User: The target is serine acetyltransferase from Bacteroides caccae, possibly just one domain: MKLNIDIPLNVCGYGLRIRHLSGGGGILLNARKIGNYCSFNSGVLLGNKDDNSKKPILGERVSFGPSAKAFGDIVIEDDVFVAPGAIVTKSVSKSQIVGGIPAKLLKNK

The starting binder is an antibody Fv: VH: QVQLQESGPGLVKPSETLSLTCSVSGGSSSIYERTWIRQPPGKGLEWVGYIFYGEFTEYNPSLKSRITISVAPSKNHFSLELTSMTAADTAVYYCARGSDESPIRAAYWGQGTLVTVSS VL: DIVMTQSPVSLPVTPGEPASISCNSSQSLLYGDVNNLPDWYLQKPGQSPKLMIYLYGDRAFGVPDRFSGSGSGTDFTLKISRVEAEDVGVYYCMQSLHLPYTFGPGTRVDIK

Modelled complex:
Amino acid sequence: MKLNIDIPLNVCGYGLRIRHLSGGGGILLNARKIGNYCSFNSGVLLGNKDDNSKKPILGERVSFGPSAKAFGDIVIEDDVFVAPGAIVTKSVSKSQIVGGIPAKLLKNK
Amino acid sequence: QVQLQESGPGLVKPSETLSLTCSVSGGSSSIYERTWIRQPPGKGLEWVGYIFYGEFTEYNPSLKSRITISVAPSKNHFSLELTSMTAADTAVYYCARGSDESPIRAAYWGQGTLVTVSS
Amino acid sequence: DIVMTQSPVSLPVTPGEPASISCNSSQSLLYGDVNNLPDWYLQKPGQSPKLMIYLYGDRAFGVPDRFSGSGSGTDFTLKISRVEAEDVGVYYCMQSLHLPYTFGPGTRVDIK
Repeated sequence: MKLNIDIPLNVCGYGLRIRHLSGGGGILLNARKIGNYCSFNSGVLLGNKDDNSKKPILGERVSFGPSAKAFGDIVIEDDVFVAPGAIVTKSVSKSQIVGGIPAKLLKNK
Repeated sequence: QVQLQESGPGLVKPSETLSLTCSVSGGSSSIYERTWIRQPPGKGLEWVGYIFYGEFTEYNPSLKSRITISVAPSKNHFSLELTSMTAADTAVYYCARGSDESPIRAAYWGQGTLVTVSS
Repeated sequence: DIVMTQSPVSLPVTPGEPASISCNSSQSLLYGDVNNLPDWYLQKPGQSPKLMIYLYGDRAFGVPDRFSGSGSGTDFTLKISRVEAEDVGVYYCMQSLHLPYTFGPGTRVDIK
């Protein structure tokens, strides 16, 4: 099994945590900035939708569940949890749990 | 309208490699998950694997070392190679792709192509 | 692998009446506080499967509101509030929380 992991170190803060489980997926963290203490499961993608200059910005302690993805020129603020399989295409306010396609607020932390 | 169509041989000899191509009209974004699913005659569906963002693949562990899924640079077609075919691999093979509303779900399906493994 | 099971295997229906299909997972699909539901596909006779329900019971584009998905943990249900003749076919549940993605064996819905 080959693991496809692409993490641009010049955009990541301290305490980055990558969670790989048996049968996991690749991880692509093509973001403009990733804050400290962020956590990513297998199958997570951060990236542009159409334009390479339109990449997500993540705050501190943001966590992505398995297969969750975020695209485009959006800000995901501190302490957000992105539920498994969610597709985030709009900015997310701090301390929210979001899920779905497109992702919407599920609850406040 | 997004349309998907499988193409490739309908008959494959035992131990040979199956090569299928899915041609896609209508949209070519890298964010779509591109998936292969198969269905043995008279039986249920089995997820074969997907490719995402042009290079990130996940394969069914039951087939793991035998599968290669790839996508063309244009993203207008993607392929399945399955090596060492046996009678157990006889199935209708479907390609599927995500949509703008559901990039990681099988929103669009091809019509399916029957692949028979026979001497 | 998460094994998905379905019941009944075959479900004869009368148009206008409700119908219900069960799907069970061998492992909980809860992830923290998030209640993940299986996706549901319908394969009409001679056709490719079609996505009907996904994620949290969301209906795919063009799917009538007589279809609904529900459940929690390991026990899930697809309901059709008033069956129509066009609803015949095989319904598959599928979990897409953990790799590999896995389908249930299918429930055949036919008119009596």

Where does it sit?

Expert: It covers a surface of strands and loops. The heavy chain meets L28, L45, K69, F71 and I101, while the light chain reaches N41, P66, P84, L106 and K107. Antibody residues carry H: or L:, target residues have no prefix, and numbering is sequential along each chain. All structures and changes in binding here come from prediction, with nothing measured. Each candidate is compared with the reference, the best design so far.

User: What does H:I31V do?

Expert: Predicted affinity is essentially unchanged. In CDR-H1, isoleucine rests against K49 and F71, whereas the shorter valine reaches only F71. The K49 contact seems dispensable, and the reference stays.

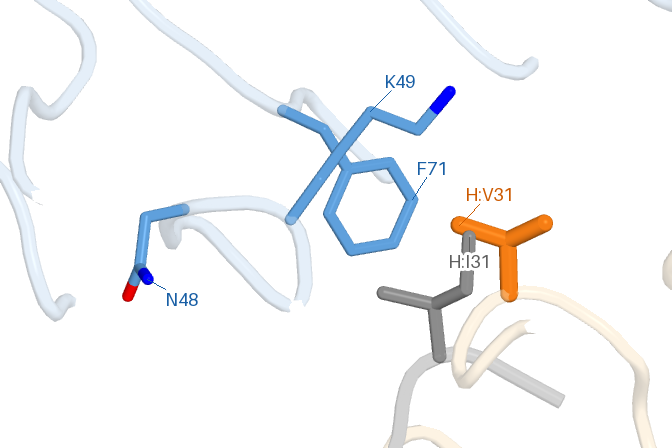
H:I31V near N48, K49 and F71, with the old side chain gray, the new one orange and target residues blue. Dashes in these pictures mark polar contacts in a single prediction; the text counts only contacts that most of the models share.

User: And L:Y56R?

Expert: It is predicted to destabilize the complex. This CDR-L2 tyrosine lies against G99 and L106, and with arginine the antibody cannot be placed reliably. A flexible, charged chain is probably a poor replacement for a ring on that nonpolar patch.

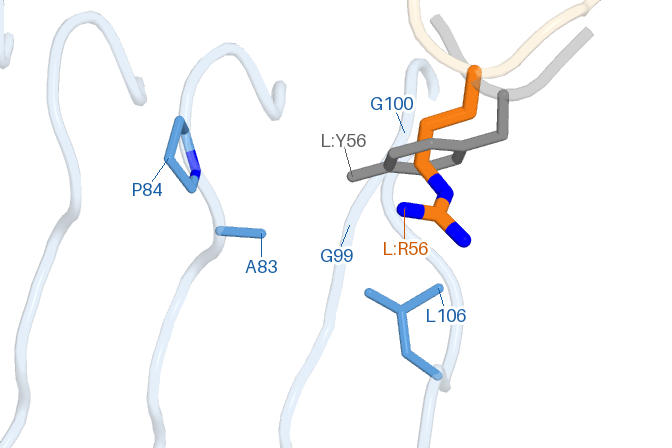
L:Y56R with target residues G99, G100 and L106.

User: How does H:F56Y fare?

Expert: No real change in affinity is expected, so it is not adopted. The CDR-H2 phenylalanine contacts N4, G26 and L28, and tyrosine retains only L28. The added hydroxyl appears tolerated but offers no gain.

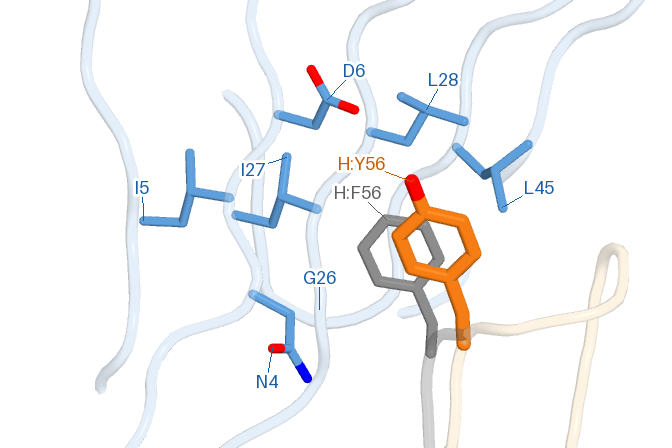
H:F56Y beside N4, G26 and L28.

User: What about L:Y31R?

Expert: This substitution is expected to reduce affinity. The CDR-L1 tyrosine hydrogen-bonds to N41 and nestles among G65, P66, F81 and P84. Arginine leaves the binding mode uncertain, plausibly because prolines and phenylalanine pair better with an aromatic face.

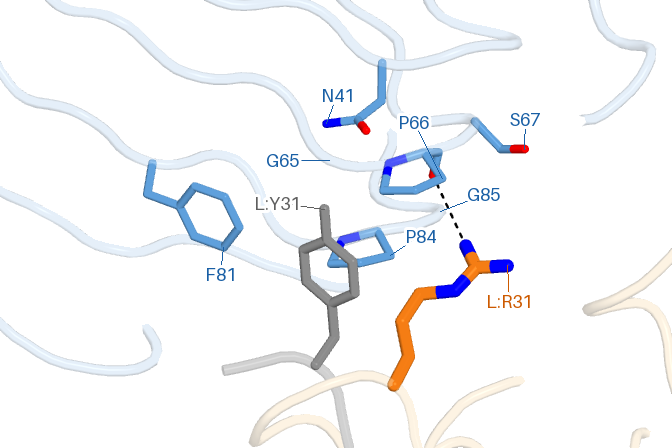
L:Y31R among N41, P66, F81 and P84.

User: What happens with H:Y53D/H:E58N/H:D100E/H:P103L?

Expert: The combination is predicted to stabilize the complex and becomes the reference. In CDR-H3, H:P103 only grazes I101, whereas leucine lies against both I87 and I101, a natural hydrophobic match. H:D100E has no lasting target contact before or after.

In CDR-H2, H:Y53D gives up packing on L28 and L45 and a hydrogen bond to N48, leaving faint contact with N48 and F71. H:E58N loses the hydrogen bond to the G25 backbone but keeps the one to G26 and still leans on G25. Nearby, H:F56 trades N4 for G43, V44 and L45, while H:I31 loses F71 and H:I104 loses K69. No single substitution can be credited.

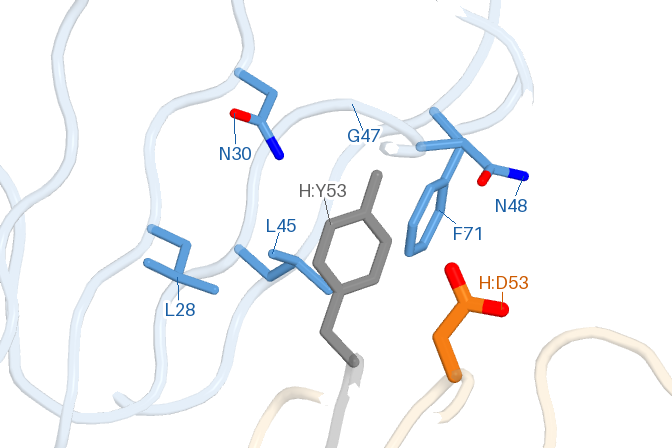
H:Y53D with L28, L45, N48 and F71.

User: From there, what does H:F56I do?

Expert: Affinity is expected to fall. Phenylalanine now spans G26, I27, L28, G43, V44, L45 and K69, of which isoleucine keeps G26, L28 and L45. H:I31 and H:I104 recover their lost contacts, but that does not compensate. Since tyrosine is tolerated in the starting design, a broad ring seems to matter here.

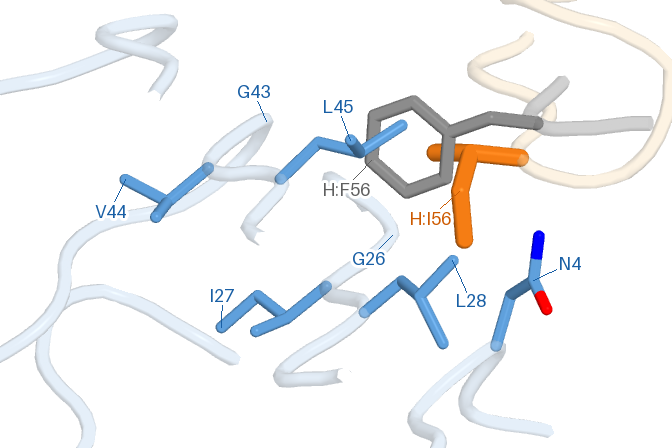
H:F56I beside G26, L28, G43 and L45.

User: And L:Y31R on this reference?

Expert: It is predicted to destabilize the complex severely. Tyrosine still bonds to N41 and lies among G65, P66, F81 and P84, and arginine again yields no trustworthy arrangement. Both backgrounds suggest that this patch favors a ring over a positive charge.

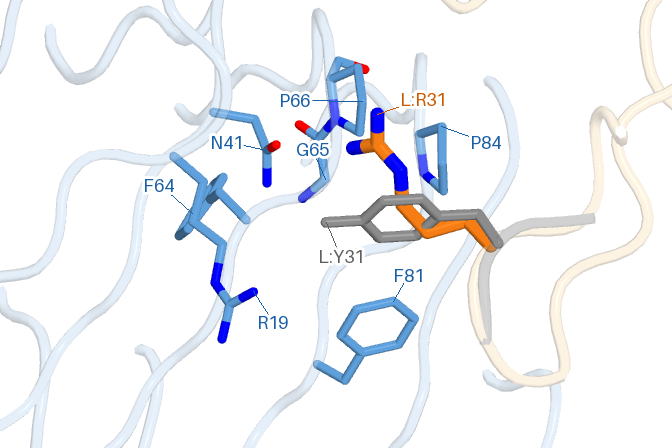
L:Y31R laid onto the earlier design's pose, near N41, P66, F81 and P84.

User: What is the outlook for H:I104L?

Expert: This candidate is expected to reduce affinity. Leucine keeps the CDR-H3 isoleucine's contacts with G85, I87 and I101 and adds K69, while H:F56 loses K69. That small exchange does not clearly explain the decline.

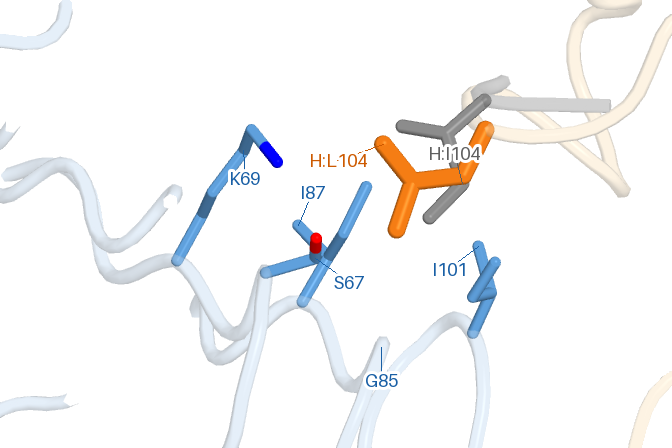
H:I104L with K69, G85, I87 and I101.

User: How about L:Y31W?

Expert: Tryptophan is expected to enhance affinity, and this candidate becomes the reference. It gives up the hydrogen bond to N41 and the F81 contact, packing instead against N41 along with G65, P66 and P84. L:V34 gains L106 as L:N36 loses P84. The larger ring may cover the prolines better, which suggests that aromatic surface matters more than the hydrogen bond.

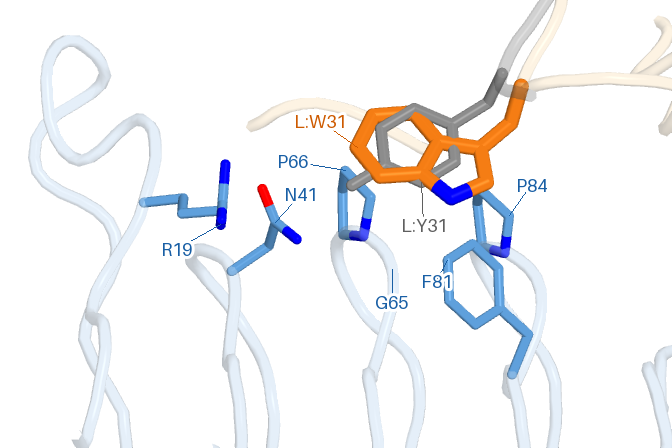
L:Y31W among N41, G65, P66 and P84.

User: What comes of H:Y59D/L:V34I/L:L97N/L:Y101L?

Expert: A large loss of affinity is predicted, and the antibody's placement becomes unreliable. In the reference, L:V34 contacts A83 and L106, L:L97 rests on P84, and both L:Y101 and the L:L97 backbone hydrogen-bond to S67. H:Y59 has no persistent contact. Leucine cannot reproduce the tyrosine's hydrogen bond, and asparagine is a polar partner for P84, so CDR-L3 may be the problem, though the effects cannot be separated.

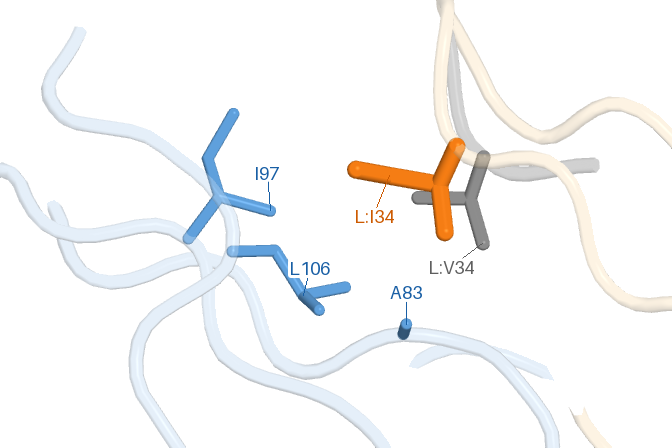
L:V34I beside A83, I97 and L106.

User: And H:R105I?

Expert: It is predicted to destabilize the complex greatly, leaving no dependable binding mode. The arginine only brushes I101, so target contacts do not explain this. It may help hold CDR-H3 in shape.

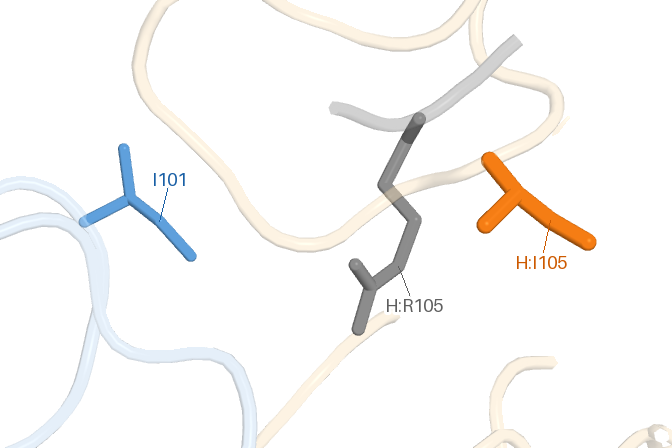
H:R105I next to I101.

User: What about H:R105Y/L:L55V/L:S96V/L:L97G?

Expert: Expected affinity drops sharply, with no well-defined complex. Beforehand, L:L55 lies on G100 and I101 and L:L97 on P84, while H:R105 skims I101 and L:S96 skims S67. Shrinking both leucines would remove nonpolar surface, and glycine could loosen the backbone that bonds to S67. Losing H:R105 might suffice, as it does with isoleucine, but this candidate cannot settle that.

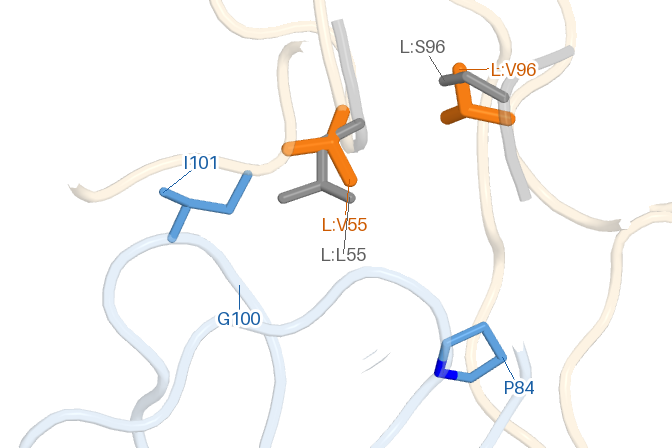
L:L55V/L:S96V laid onto the earlier design's pose, with P84, G100 and I101.

User: What does H:D53T do?

Expert: It is predicted to stabilize the complex and is carried forward in the new reference. Aspartate has no lasting target contact by now, and threonine lightly touches L45 and F71. Removing a charge beside these hydrophobic residues probably helps more than such faint packing does. Elsewhere, L:N36 regains P84, L:W31 loses G65 and L:V34 loses L106.

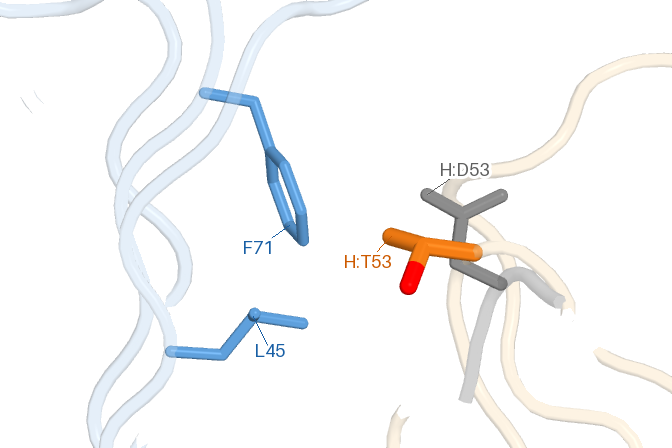
H:D53T beside L45 and F71.

User: How does H:I31W/L:D33R/L:V34Y/L:Y54I compare?

Expert: This set is expected to reduce affinity substantially. L:D33R replaces a salt bridge to K107 with a glancing contact on I97. L:V34Y moves from A83 to F81, P84 and I97. H:I31W keeps K49 and F71, and the framework substitution L:Y54I remains at the fringe of I101.

Around them, L:W31 swaps N41 for G65, L:L55 gains G85, and L:Y56 shifts its hydrogen bond from the backbone of G100 to that of P84. Reversing the charge near K107 is a plausible cause, though added bulk may also disturb the fit.

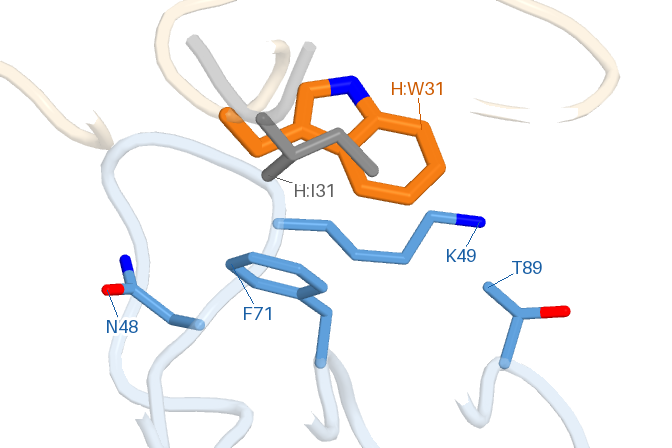
H:I31W with N48, K49, F71 and T89.

User: And H:F52L?

Expert: The prediction is for a less stable complex. Leucine touches L45 and K69, just as the CDR-H2 phenylalanine does. H:L103 gains I101, H:I104 gains I87 and L:N36 loses P84, none of which clearly accounts for the result. A flat ring may simply cover L45 and the lysine's hydrocarbon stem better.

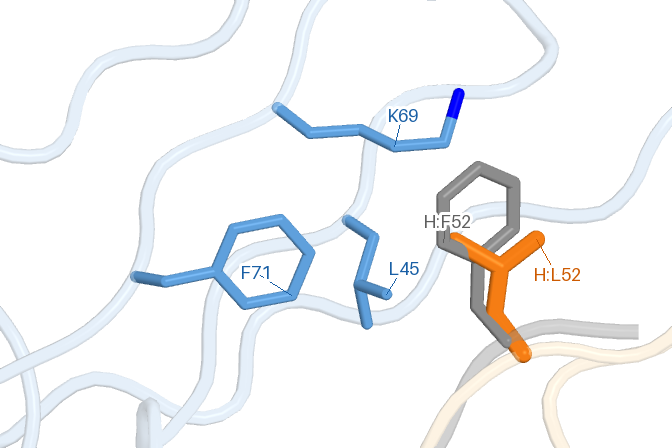
H:F52L with L45, K69 and F71.

User: What happens with H:I31L/L:W31Y/L:N36H/L:L99P?

Expert: Together they are predicted to destabilize the complex markedly, and its geometry becomes uncertain. In the reference, H:I31 meets K49 and F71, L:W31 covers H20, N41, P66, F81 and P84, and L:N36 touches P84. L:L99 lies loosely by G23, G25, G43 and S67. Returning to tyrosine undoes an earlier gain, but tyrosine supports a defined complex in earlier designs, so the other substitutions probably contribute. Proline, for example, could distort CDR-L3.

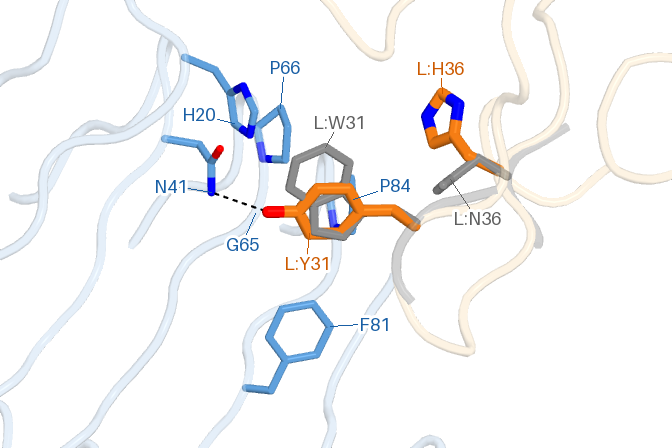
L:W31Y/L:N36H near H20, N41, P66 and P84.

User: What does H:I104L do in this background?

Expert: Expected affinity holds about level, and the reference stays. Either side chain contacts just I101, and L:N36 loses P84. Leucine's effect evidently depends on its surroundings, but it improves neither background.

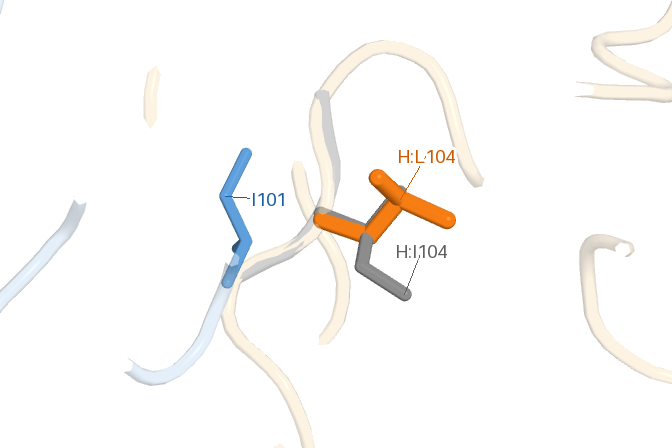
H:I104L next to I101.

User: And L:D33Y?

Expert: It is expected to reduce affinity. Tyrosine rests against I97 but forfeits the CDR-L1 aspartate's salt bridge to K107. The new packing apparently cannot replace the charge pair, in line with the decline of the candidate containing L:D33R.

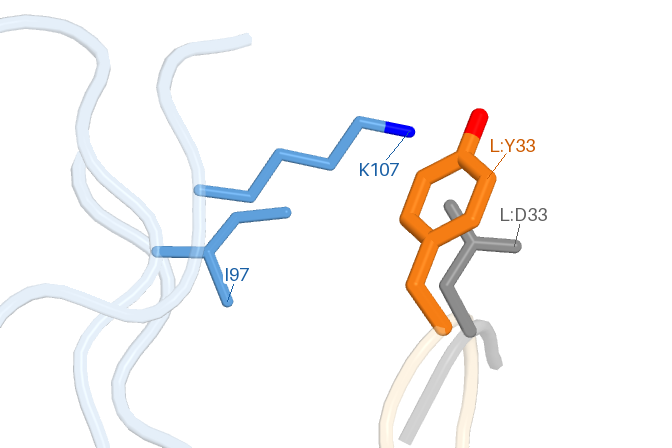
L:D33Y with I97 and K107.

User: Which design comes out best overall?

Expert: The design carrying H:Y53T/H:E58N/H:D100E/H:P103L/L:Y31W has a confidently modelled interface and is predicted to bind far better than the start: VH: QVQLQESGPGLVKPSETLSLTCSVSGGSSSIYERTWIRQPPGKGLEWVGYIFTGEFTNYNPSLKSRITISVAPSKNHFSLELTSMTAADTAVYYCARGSEESLIRAAYWGQGTLVTVSS VL: DIVMTQSPVSLPVTPGEPASISCNSSQSLLWGDVNNLPDWYLQKPGQSPKLMIYLYGDRAFGVPDRFSGSGSGTDFTLKISRVEAEDVGVYYCMQSLHLPYTFGPGTRVDIK

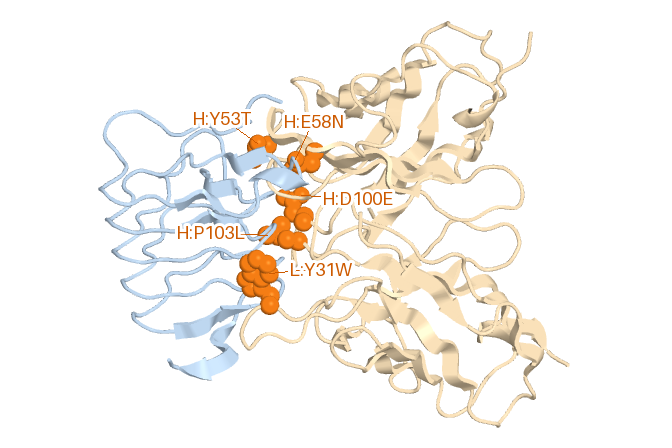
The whole final complex, with the target pale blue, the binder pale orange and side chains that differ from the start as orange spheres.

User: So what does this target want from a binder?

Expert: The predictions favor aromatic rings on its nonpolar patches: tryptophan at L:31 over P66 and P84, phenylalanine at H:52 against L45 and K69, a ring at H:56 across G26, L28 and L45, and tyrosine at L:56 by G99 and G100. They also favor aspartate at L:33 opposite K107, and the neutral threonine over aspartate at H:53.

Aliphatic side chains at H:103, H:104 and L:55 cover I87 and I101, L:V34 meets A83, L:L97 rests on P84, and H:N58 bonds to the G26 backbone. Apart from H:104, where isoleucine is the safer choice, these positions are never varied alone, so their individual value is less certain.

The predictions argue against arginine at L:31 or L:56, aliphatic replacements for H:F52 or H:F56, and breaking the salt bridge to K107. They also favor keeping H:R105, however little it touches the target.